# Side-chain changes in a nanobody against a methylase domain protein

The target is a ribosomal RNA adenine methylase transferase N-terminal domain-containing protein from Gammaproteobacteria.

Target sequence: MSTVPQHRARKRFGQNFLRDLGIISRIVRAVGPRSADRLVEIGPGQGALTEPLLEAAGHLEVIELDRDLIPGLRVQFFNYPDFVIHEGDALKFDFAALKGDGPALRVVGNLPYNISTPLIIHLLAAGSAIEDMHFMLQKKSLNA

Starting nanobody, numbered sequentially along the chain: EVQLVESGGGLVQAGGSLRLSCVASGITVSTHVIAWYRQPPGNERDWVATIYRDIIDYADSVKGRFTVSRDNAKNTLYLQMNSLEPEDTATYYCWDYQNSIWGQGTLVTVSS

Predicted structure:
């Protein structure tokens, strides 16, 4: 899977970084966040999608499994009082409970391939708690 | 290539002080999210502190005793540890959040 990773990735990083920013911008436009929406990002990682979503909506809840990423998210988005972090596994997360009596959830994520299908199935099982989903699937590096 | 190298660990009596250094190469510490973690002997690693630009956050267990600072000219992060207690005994690591790169660690032993 990861075969000629470092050297080619480094040279392409600048170009891929610019294309990645373009892809992120397209996702945010496709989502079209509004202030009344209940927006949930799954797997924020280092916050690359998180920042433009927060800027567009003014609020965002995220679900992050990796506890090592939580302190970084807190400091990066310290100045956004309506940023909420849920530590947990999205595959086990109770989205109906999160929705509660509020609006149905709009779910967004840039996901590794291996969890996308089980996550989509889990979200579909939450039924009317979910208004829509917007996912981008991460590709893995290939050999040269 | 991103590299983080910690130093400054050692043996200190309870109540004492140490300053740890984390020298970075391949990244610029002033634009990255960098954290200090520690791993006590035989235990999981614990978060200690994180710095991003002008925002610094500390674990409750070290607030008021530990201070993070940065020297941009030397591309170096520091952890000043005061009022050390035996439970602060651990291998201390710095971590670059964006690249998920850990340093090799520096051992701090606090004797009672």
């Amino acid at each position: 899977m990861s075969t000629v990773p470092q050297h080619r990735a480094r040279k392409r990083f600048g170009q891929n970084f610019l294309r990645d920013l373009g892809i992120i911008s397209r996702i945010v436009r496709a989502v079209g966040p509004r202030s009344a929406d209940r927006l949930v990002e799954i797997g924020p990682g280092q916050g690359a999608l998180t920042e433009p979503l927060l800027e567009a909506a003014g609020h965002l809840e995220v679900i992050e499994l990796d506890r090592d990423l939580i302190p970084g998210l807190r400091v990066q988005f310290f100045n956004y009082p309506d940023f909420v972090i849920h530590e947990g596994d999205a595959l086990k997360f109770d989205f109906a409970a999160l929705k509660g009596d509020g609006p149905a959830l709009r779910v967004v994520g840039n996901l590794p391939y291996n969890i996308s299908t089980p996550l989509i199935i889990h979200l579909l099982a939450a039924g009317s708690a979910i208004e829509d989903m917007h996912f981008m699937l991460q590709k893995k590096s290939l050999n040269a | 290539e991103v590299q983080l190298v910690e130093s400054g660990g050692g043996l200190v009596q309870a109540g004492g002080s140490l300053r740890l250094s984390c020298v970075a190469s391949g990244i610029t510490v002033s634009t990255h999210v960098i954290a200090w973690y520690r791993q006590p002997p035989g235990n999981e690693r614990d978060w200690v502190a994180t710095i991003y630009r002008d925002i610094i956050d500390y674990a409750d267990s070290v607030k008021g005793r530990f201070t993070v600072s940065r020297d941009n000219a030397k591309n170096t992060l520091y952890l000043q540890m005061n009022s050390l207690e035996p439970e602060d005994t651990a291998t201390y690591y710095c971590w670059d959040y964006q690249n998920s790169i850990w340093g090799q660690g520096t051992l701090v032993t606090v004797s009672s």

None of these binders has been made or tested; all structures and binding effects are predictions.

## 1. Positions 97 and 98

In the binder's CDR3, Tyr97 hydrogen-bonds to target Gly45 and Gln46 and rests against target Leu69 and Gly72, while Gln98 grazes Gln46. How does a variant with phenylalanine in place of Tyr97 and asparagine in place of Gln98 compare with the start?

It outperforms it in the prediction and becomes the baseline. Phe97 loses the Gly45 bond, keeps the other contacts and adds target Leu73; Asn98 still grazes Gln46. A nonpolar ring may suit these leucines, though neither change is isolated.

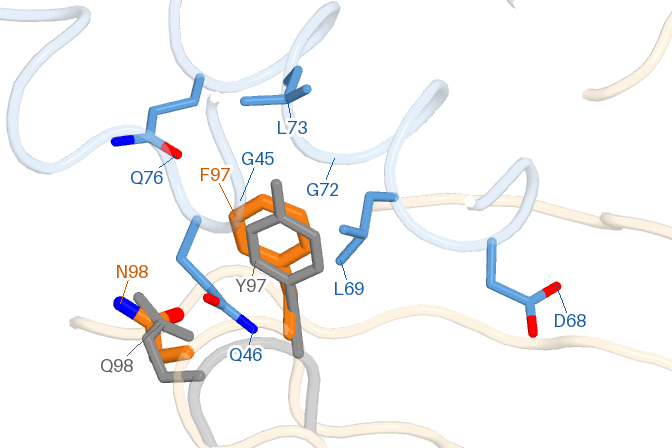
Phe97 and Asn98 near target Gln46, Leu69 and Leu73, with old side chains gray, new ones orange and target residues blue. Dashes in these pictures mark polar contacts in a single prediction; only those that persist from model to model count as bonds in the text.

## 2. Positions 52 and 55

In CDR2, Tyr52 contacts target Gln76, and Ile55 contacts target Val75 and Phe78. Does phenylalanine in place of Tyr52, with leucine in place of Ile55, leave less affinity?

Yes, the variant is predicted to retain less. Phe52 gains Val75, but Leu55 keeps only Phe78. Isoleucine's branching may fit this patch better, or the lost hydroxyl may matter.

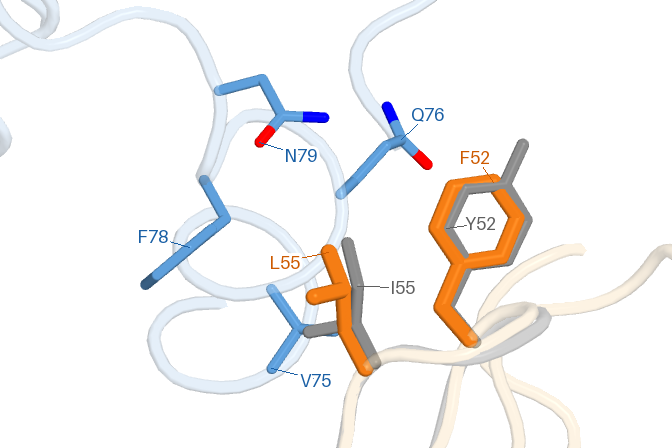
Phe52 and Leu55 beside target Val75, Gln76 and Phe78.

## 3. Positions 55 and 97

Ile55 spans target Val75 and Phe78, and Phe97 lies against target Leu69 and Leu73. Is leucine in place of both a good or bad idea?

A bad one: predicted binding drops sharply, and no reliable complex emerges. The previous variant also had Leu55 and lost less, which casts suspicion on removing the ring at 97.

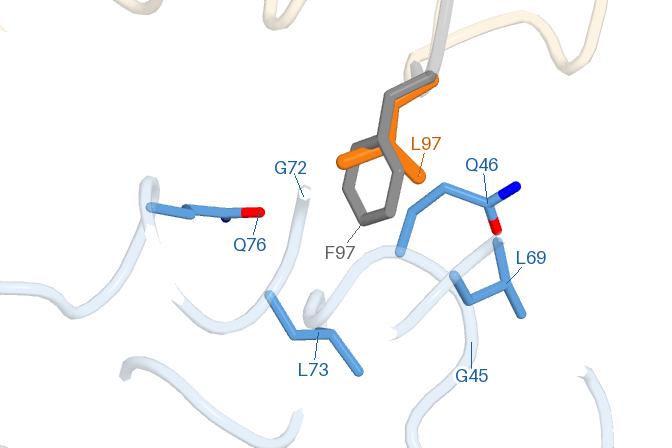
Leu97, overlaid on the baseline pose, near target Leu69, Gly72 and Leu73.

## 4. Positions 52 and 95

Tyr52 meets target Gln76, and CDR3's Trp95 covers target Asp68 and Leu69. With histidine in place of Tyr52 and arginine in place of Trp95, is binding predicted to be stronger?

No, it appears far weaker, and the binder's placement is uncertain. Arginine could in principle pair with Asp68, but may be a poor substitute for a broad ring. His52 could also be responsible.

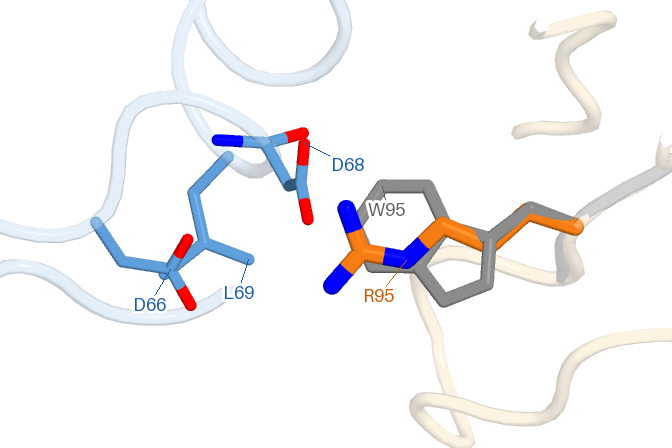
Arg95, overlaid on the baseline pose, near target Asp66, Asp68 and Leu69.

## 5. Positions 55, 95, 97 and 100

Ile55, Trp95 and Phe97 supply nonpolar contacts, and Ser100 hydrogen-bonds to target Gln46. Does it help or harm to put threonine in place of Ile55, glutamate in place of Trp95, methionine in place of Phe97 and alanine in place of Ser100?

It harms predicted binding greatly, leaving no dependable pose. Two rings vanish and a negative charge arrives where target Asp68 would be; either could contribute.

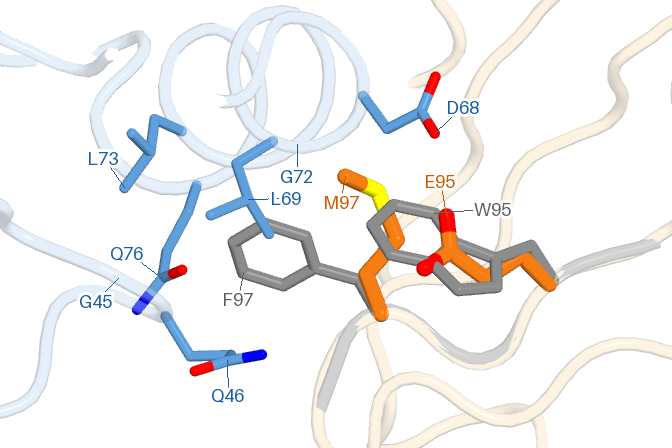
Met97 and Glu95, overlaid on the baseline pose, near target Asp68, Leu69 and Leu73.

## 6. Position 52

Tyr52 leans on target Gln76. How does lysine in place of Tyr52, alone, compare with the baseline?

It falls short in predicted affinity. Lys52 only brushes target Val75 and Gln76, suggesting that in these surroundings a flexible chain makes less contact than the ring.

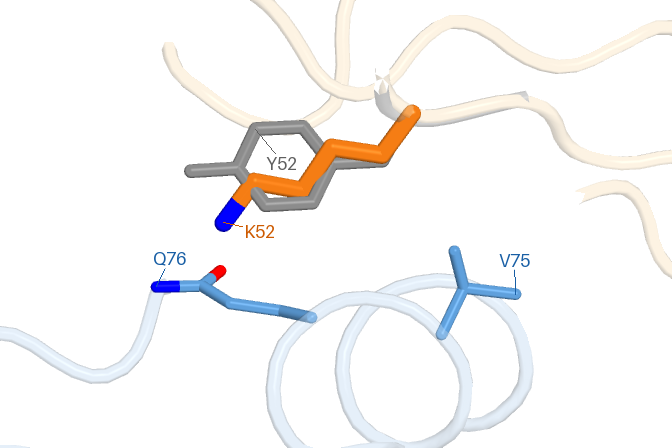
Lys52 beside target Val75 and Gln76.

## 7. Positions 55 and 57

Ile55 touches target Val75 and Phe78, while Asp57 forms a salt bridge with target Arg74. Does asparagine in place of Ile55, with threonine in place of Asp57, leave less affinity?

Yes, far less is predicted, with no trustworthy binding position. Asparagine is polar for a greasy patch, and threonine cannot form the salt bridge, so CDR2 probably loses two holds together.

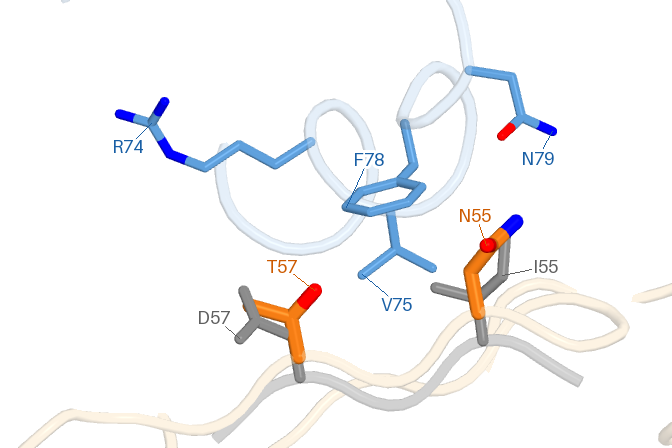
Asn55 and Thr57 with target Arg74, Val75 and Phe78.

## 8. Position 98

Asn98 makes only glancing contact with target Gln46. Is histidine in place of Asn98 a good or bad idea?

Neither, really: predicted binding holds steady, and the baseline stays. His98 skims target Gln46 and Gln76, apparently too lightly to matter.

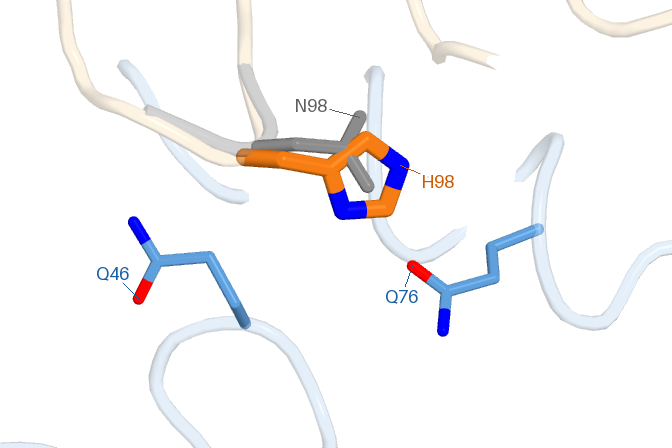
His98 near target Gln46 and Gln76, with the old binder overlaid on the new pose.

## 9. Positions 57, 95, 97 and 98

Asp57 pairs with target Arg74, Trp95 and Phe97 share target Leu69, and Asn98 grazes target Gln46. Is binding predicted to strengthen with glutamine in place of Asp57, threonine in place of Trp95, valine in place of Phe97 and tyrosine in place of Asn98?

No, it appears much weaker, and the complex is unresolved. Losing a charge and two large rings is a plausible cause, though the blame cannot be divided.

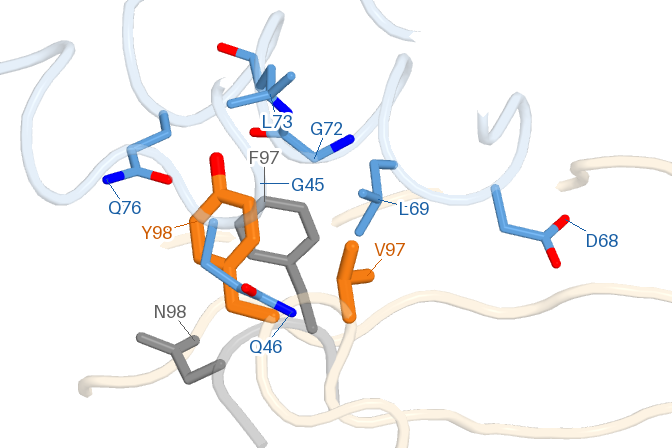
Tyr98 and Val97, overlaid on the baseline pose, near target Gln46, Leu69 and Gln76.

## 10. Position 100

Ser100 hydrogen-bonds to target Gln46. Does leucine in place of Ser100 help or harm?

It helps predicted binding, and this variant becomes the baseline. Leu100 lies against Gln46, and the binder's Asn98 gains a backbone hydrogen bond to that residue. Glutamine has a nonpolar stem as well as a polar tip, and covering it may help seat the loop.

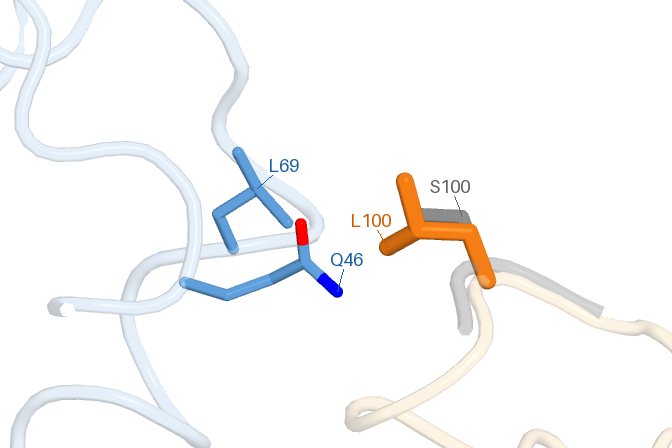
Leu100 beside target Gln46 and Leu69.

## 11. Positions 52, 55, 98 and 100

Tyr52 and Ile55 now share target Val75, while Asn98 and Leu100 hold target Gln46. How does a variant fare with histidine in place of Tyr52, proline in place of Ile55, serine in place of Asn98 and phenylalanine in place of Leu100?

It falls far short of the baseline in the prediction, with no settled pose. Proline may distort CDR2, but any of these changes could contribute.

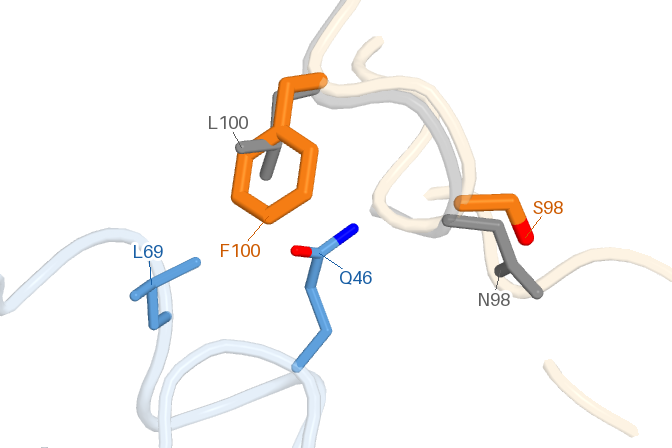
Phe100 and Ser98, overlaid on the baseline pose, near target Gln46 and Leu69.

## 12. Positions 32, 33, 57 and 100

In CDR1, His32 has no steady partner and Val33 touches target Gly72. Asp57 now just grazes target Arg74 and Val75, and Leu100 covers target Gln46. Is affinity lost with asparagine in place of His32, isoleucine in place of Val33, and glutamate in place of both Asp57 and Leu100?

No, predicted affinity is about the same, so the baseline stays. Ile33 adds target Gln76, Glu57 forms a salt bridge with Arg74, and Glu100 hydrogen-bonds to Gln46 but sits near the like charge of target Asp66. The pose shifts, costing the backbone bonds from Phe97 and Asn98 to Gln46 and the packing of binder Tyr37 against target Asp68. Gains and losses seem to cancel.

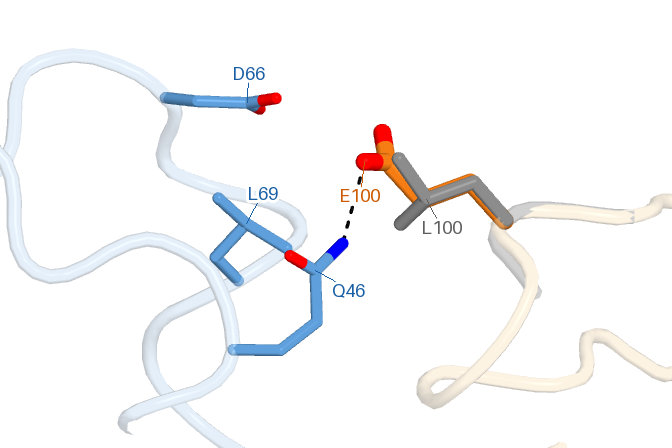
Glu100 near target Gln46, Asp66 and Leu69, with the old binder overlaid on the new pose.

## 13. Positions 55 and 99

Ile55 spans target Val75 and Phe78, and Asn99 brushes target Gln46. Is methionine in place of Ile55, with tyrosine in place of Asn99, a good or bad idea?

A bad one: predicted binding drops steeply. The pose moves, Tyr99 reaches target Phe13, and Met55 loses Val75, as Leu55 did. The new aromatic contact may pull the binder from a better fit.

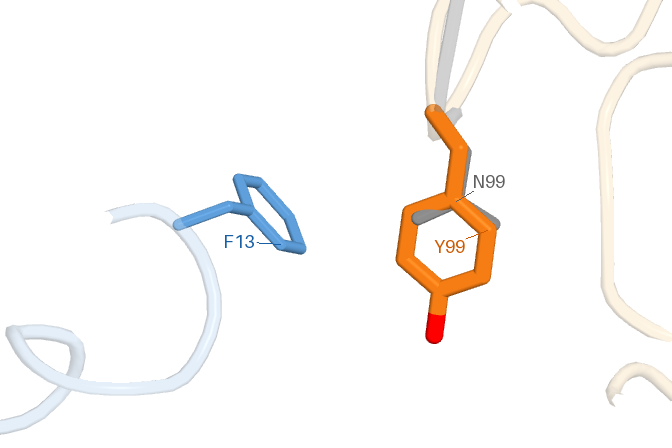
Tyr99 beside target Phe13, with the old binder overlaid on the new pose.

## 14. Positions 50, 97, 99 and 100

CDR2's Thr50 touches target Val75, while Phe97, Asn99 and Leu100 gather around target Gln46. Is stronger binding predicted with tryptophan in place of Thr50, threonine in place of Phe97, serine in place of Asn99 and glutamine in place of Leu100?

No, it appears far weaker, with no credible docking. Tryptophan may crowd Val75 while CDR3 gives up much of its nonpolar surface.

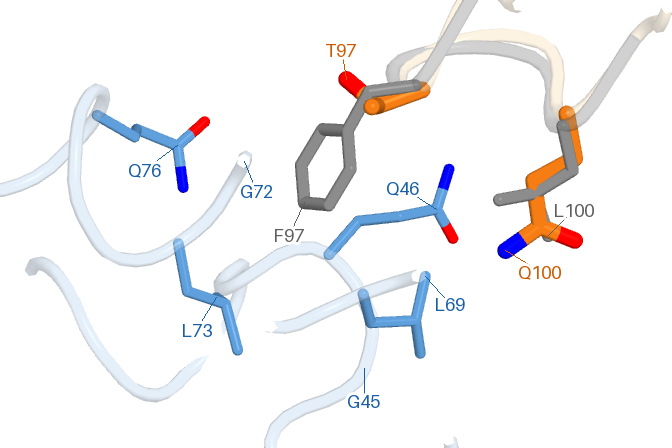
Thr97 and Gln100, overlaid on the baseline pose, near target Gln46, Leu69 and Leu73.

## 15. Positions 50 and 98

Thr50 rests against target Val75, and Asn98's backbone bonds to target Gln46. Does arginine in place of Thr50, with aspartate in place of Asn98, help or harm?

It severely harms predicted binding, and the pose is left in doubt. Arginine would bring bulk and positive charge near target Arg74, though Asp98 may share the blame.

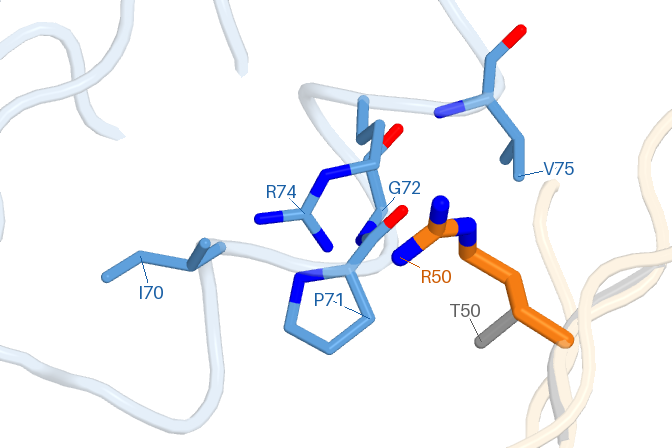
Arg50, overlaid on the baseline pose, near target Pro71, Arg74 and Val75.

## 16. Positions 32, 33, 34 and 52

His32 and Ile34 lack steady target contacts, Val33 touches target Gly72, and Tyr52 meets target Val75 and Gln76. How does a variant compare with asparagine in place of His32, isoleucine in place of Val33, methionine in place of Ile34 and lysine in place of Tyr52?

It outperforms the baseline in the prediction, and all four changes are kept. Ile33 moves to Gln76, Lys52 rests against Val75, and Trp95 loses target Asp68. Asn32 and Met34 have no steady partners. Lysine alone was unfavorable, so Ile33 may compensate by taking over Gln76, but the contacts do not fully explain the gain.

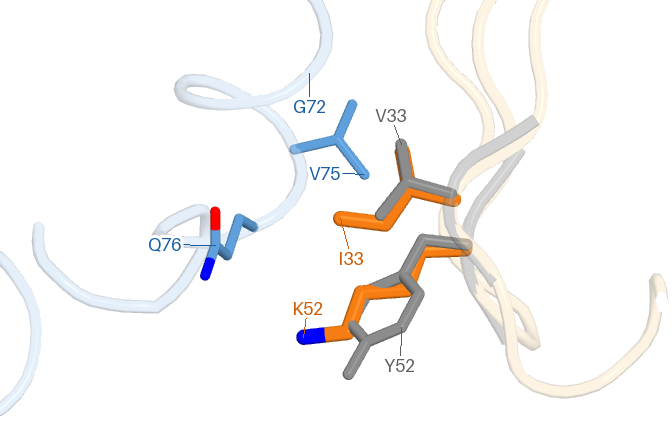
Lys52 and Ile33 near target Gly72, Val75 and Gln76, with the old binder overlaid on the new pose.

## What the target wants

This last variant is the best overall, predicted to bind far better than the start through a confidently modelled interface. It carries Asn32, Ile33, Met34, Lys52, Phe97, Asn98 and Leu100.

Final sequence: EVQLVESGGGLVQAGGSLRLSCVASGITVSTNIMAWYRQPPGNERDWVATIKRDIIDYADSVKGRFTVSRDNAKNTLYLQMNSLEPEDTATYYCWDFNNLIWGQGTLVTVSS

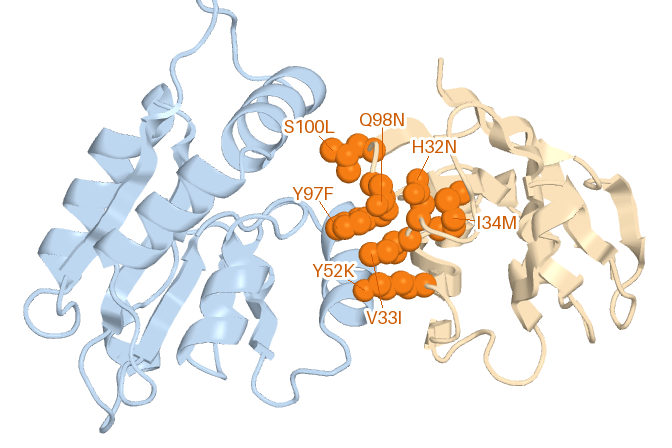
The final complex, target pale blue and binder pale orange, with side chains that differ from the start as orange spheres.

In CDR3, the predictions favor an aromatic ring at 97 against target Leu69, Gly72 and Leu73, leucine at 100 over target Gln46, and backbone bonds from 97 and 98 to that glutamine. In CDR2, they favor small Thr50 and branched Ile55 at target Val75, and an acid at 57 for target Arg74. Lys52 is favored only alongside the CDR1 changes, with Ile33 meeting target Gln76.

The unchanged framework also contributes: binder Glu44 and Asp46 pair with target Arg67, binder Tyr37, Arg45 and Trp102 engage target Asp68, and binder Trp47 covers target Pro71.

The predictions argue against replacing Ile55 or Trp95, removing the ring at 97, or enlarging position 50, although each of these was tried only together with other changes.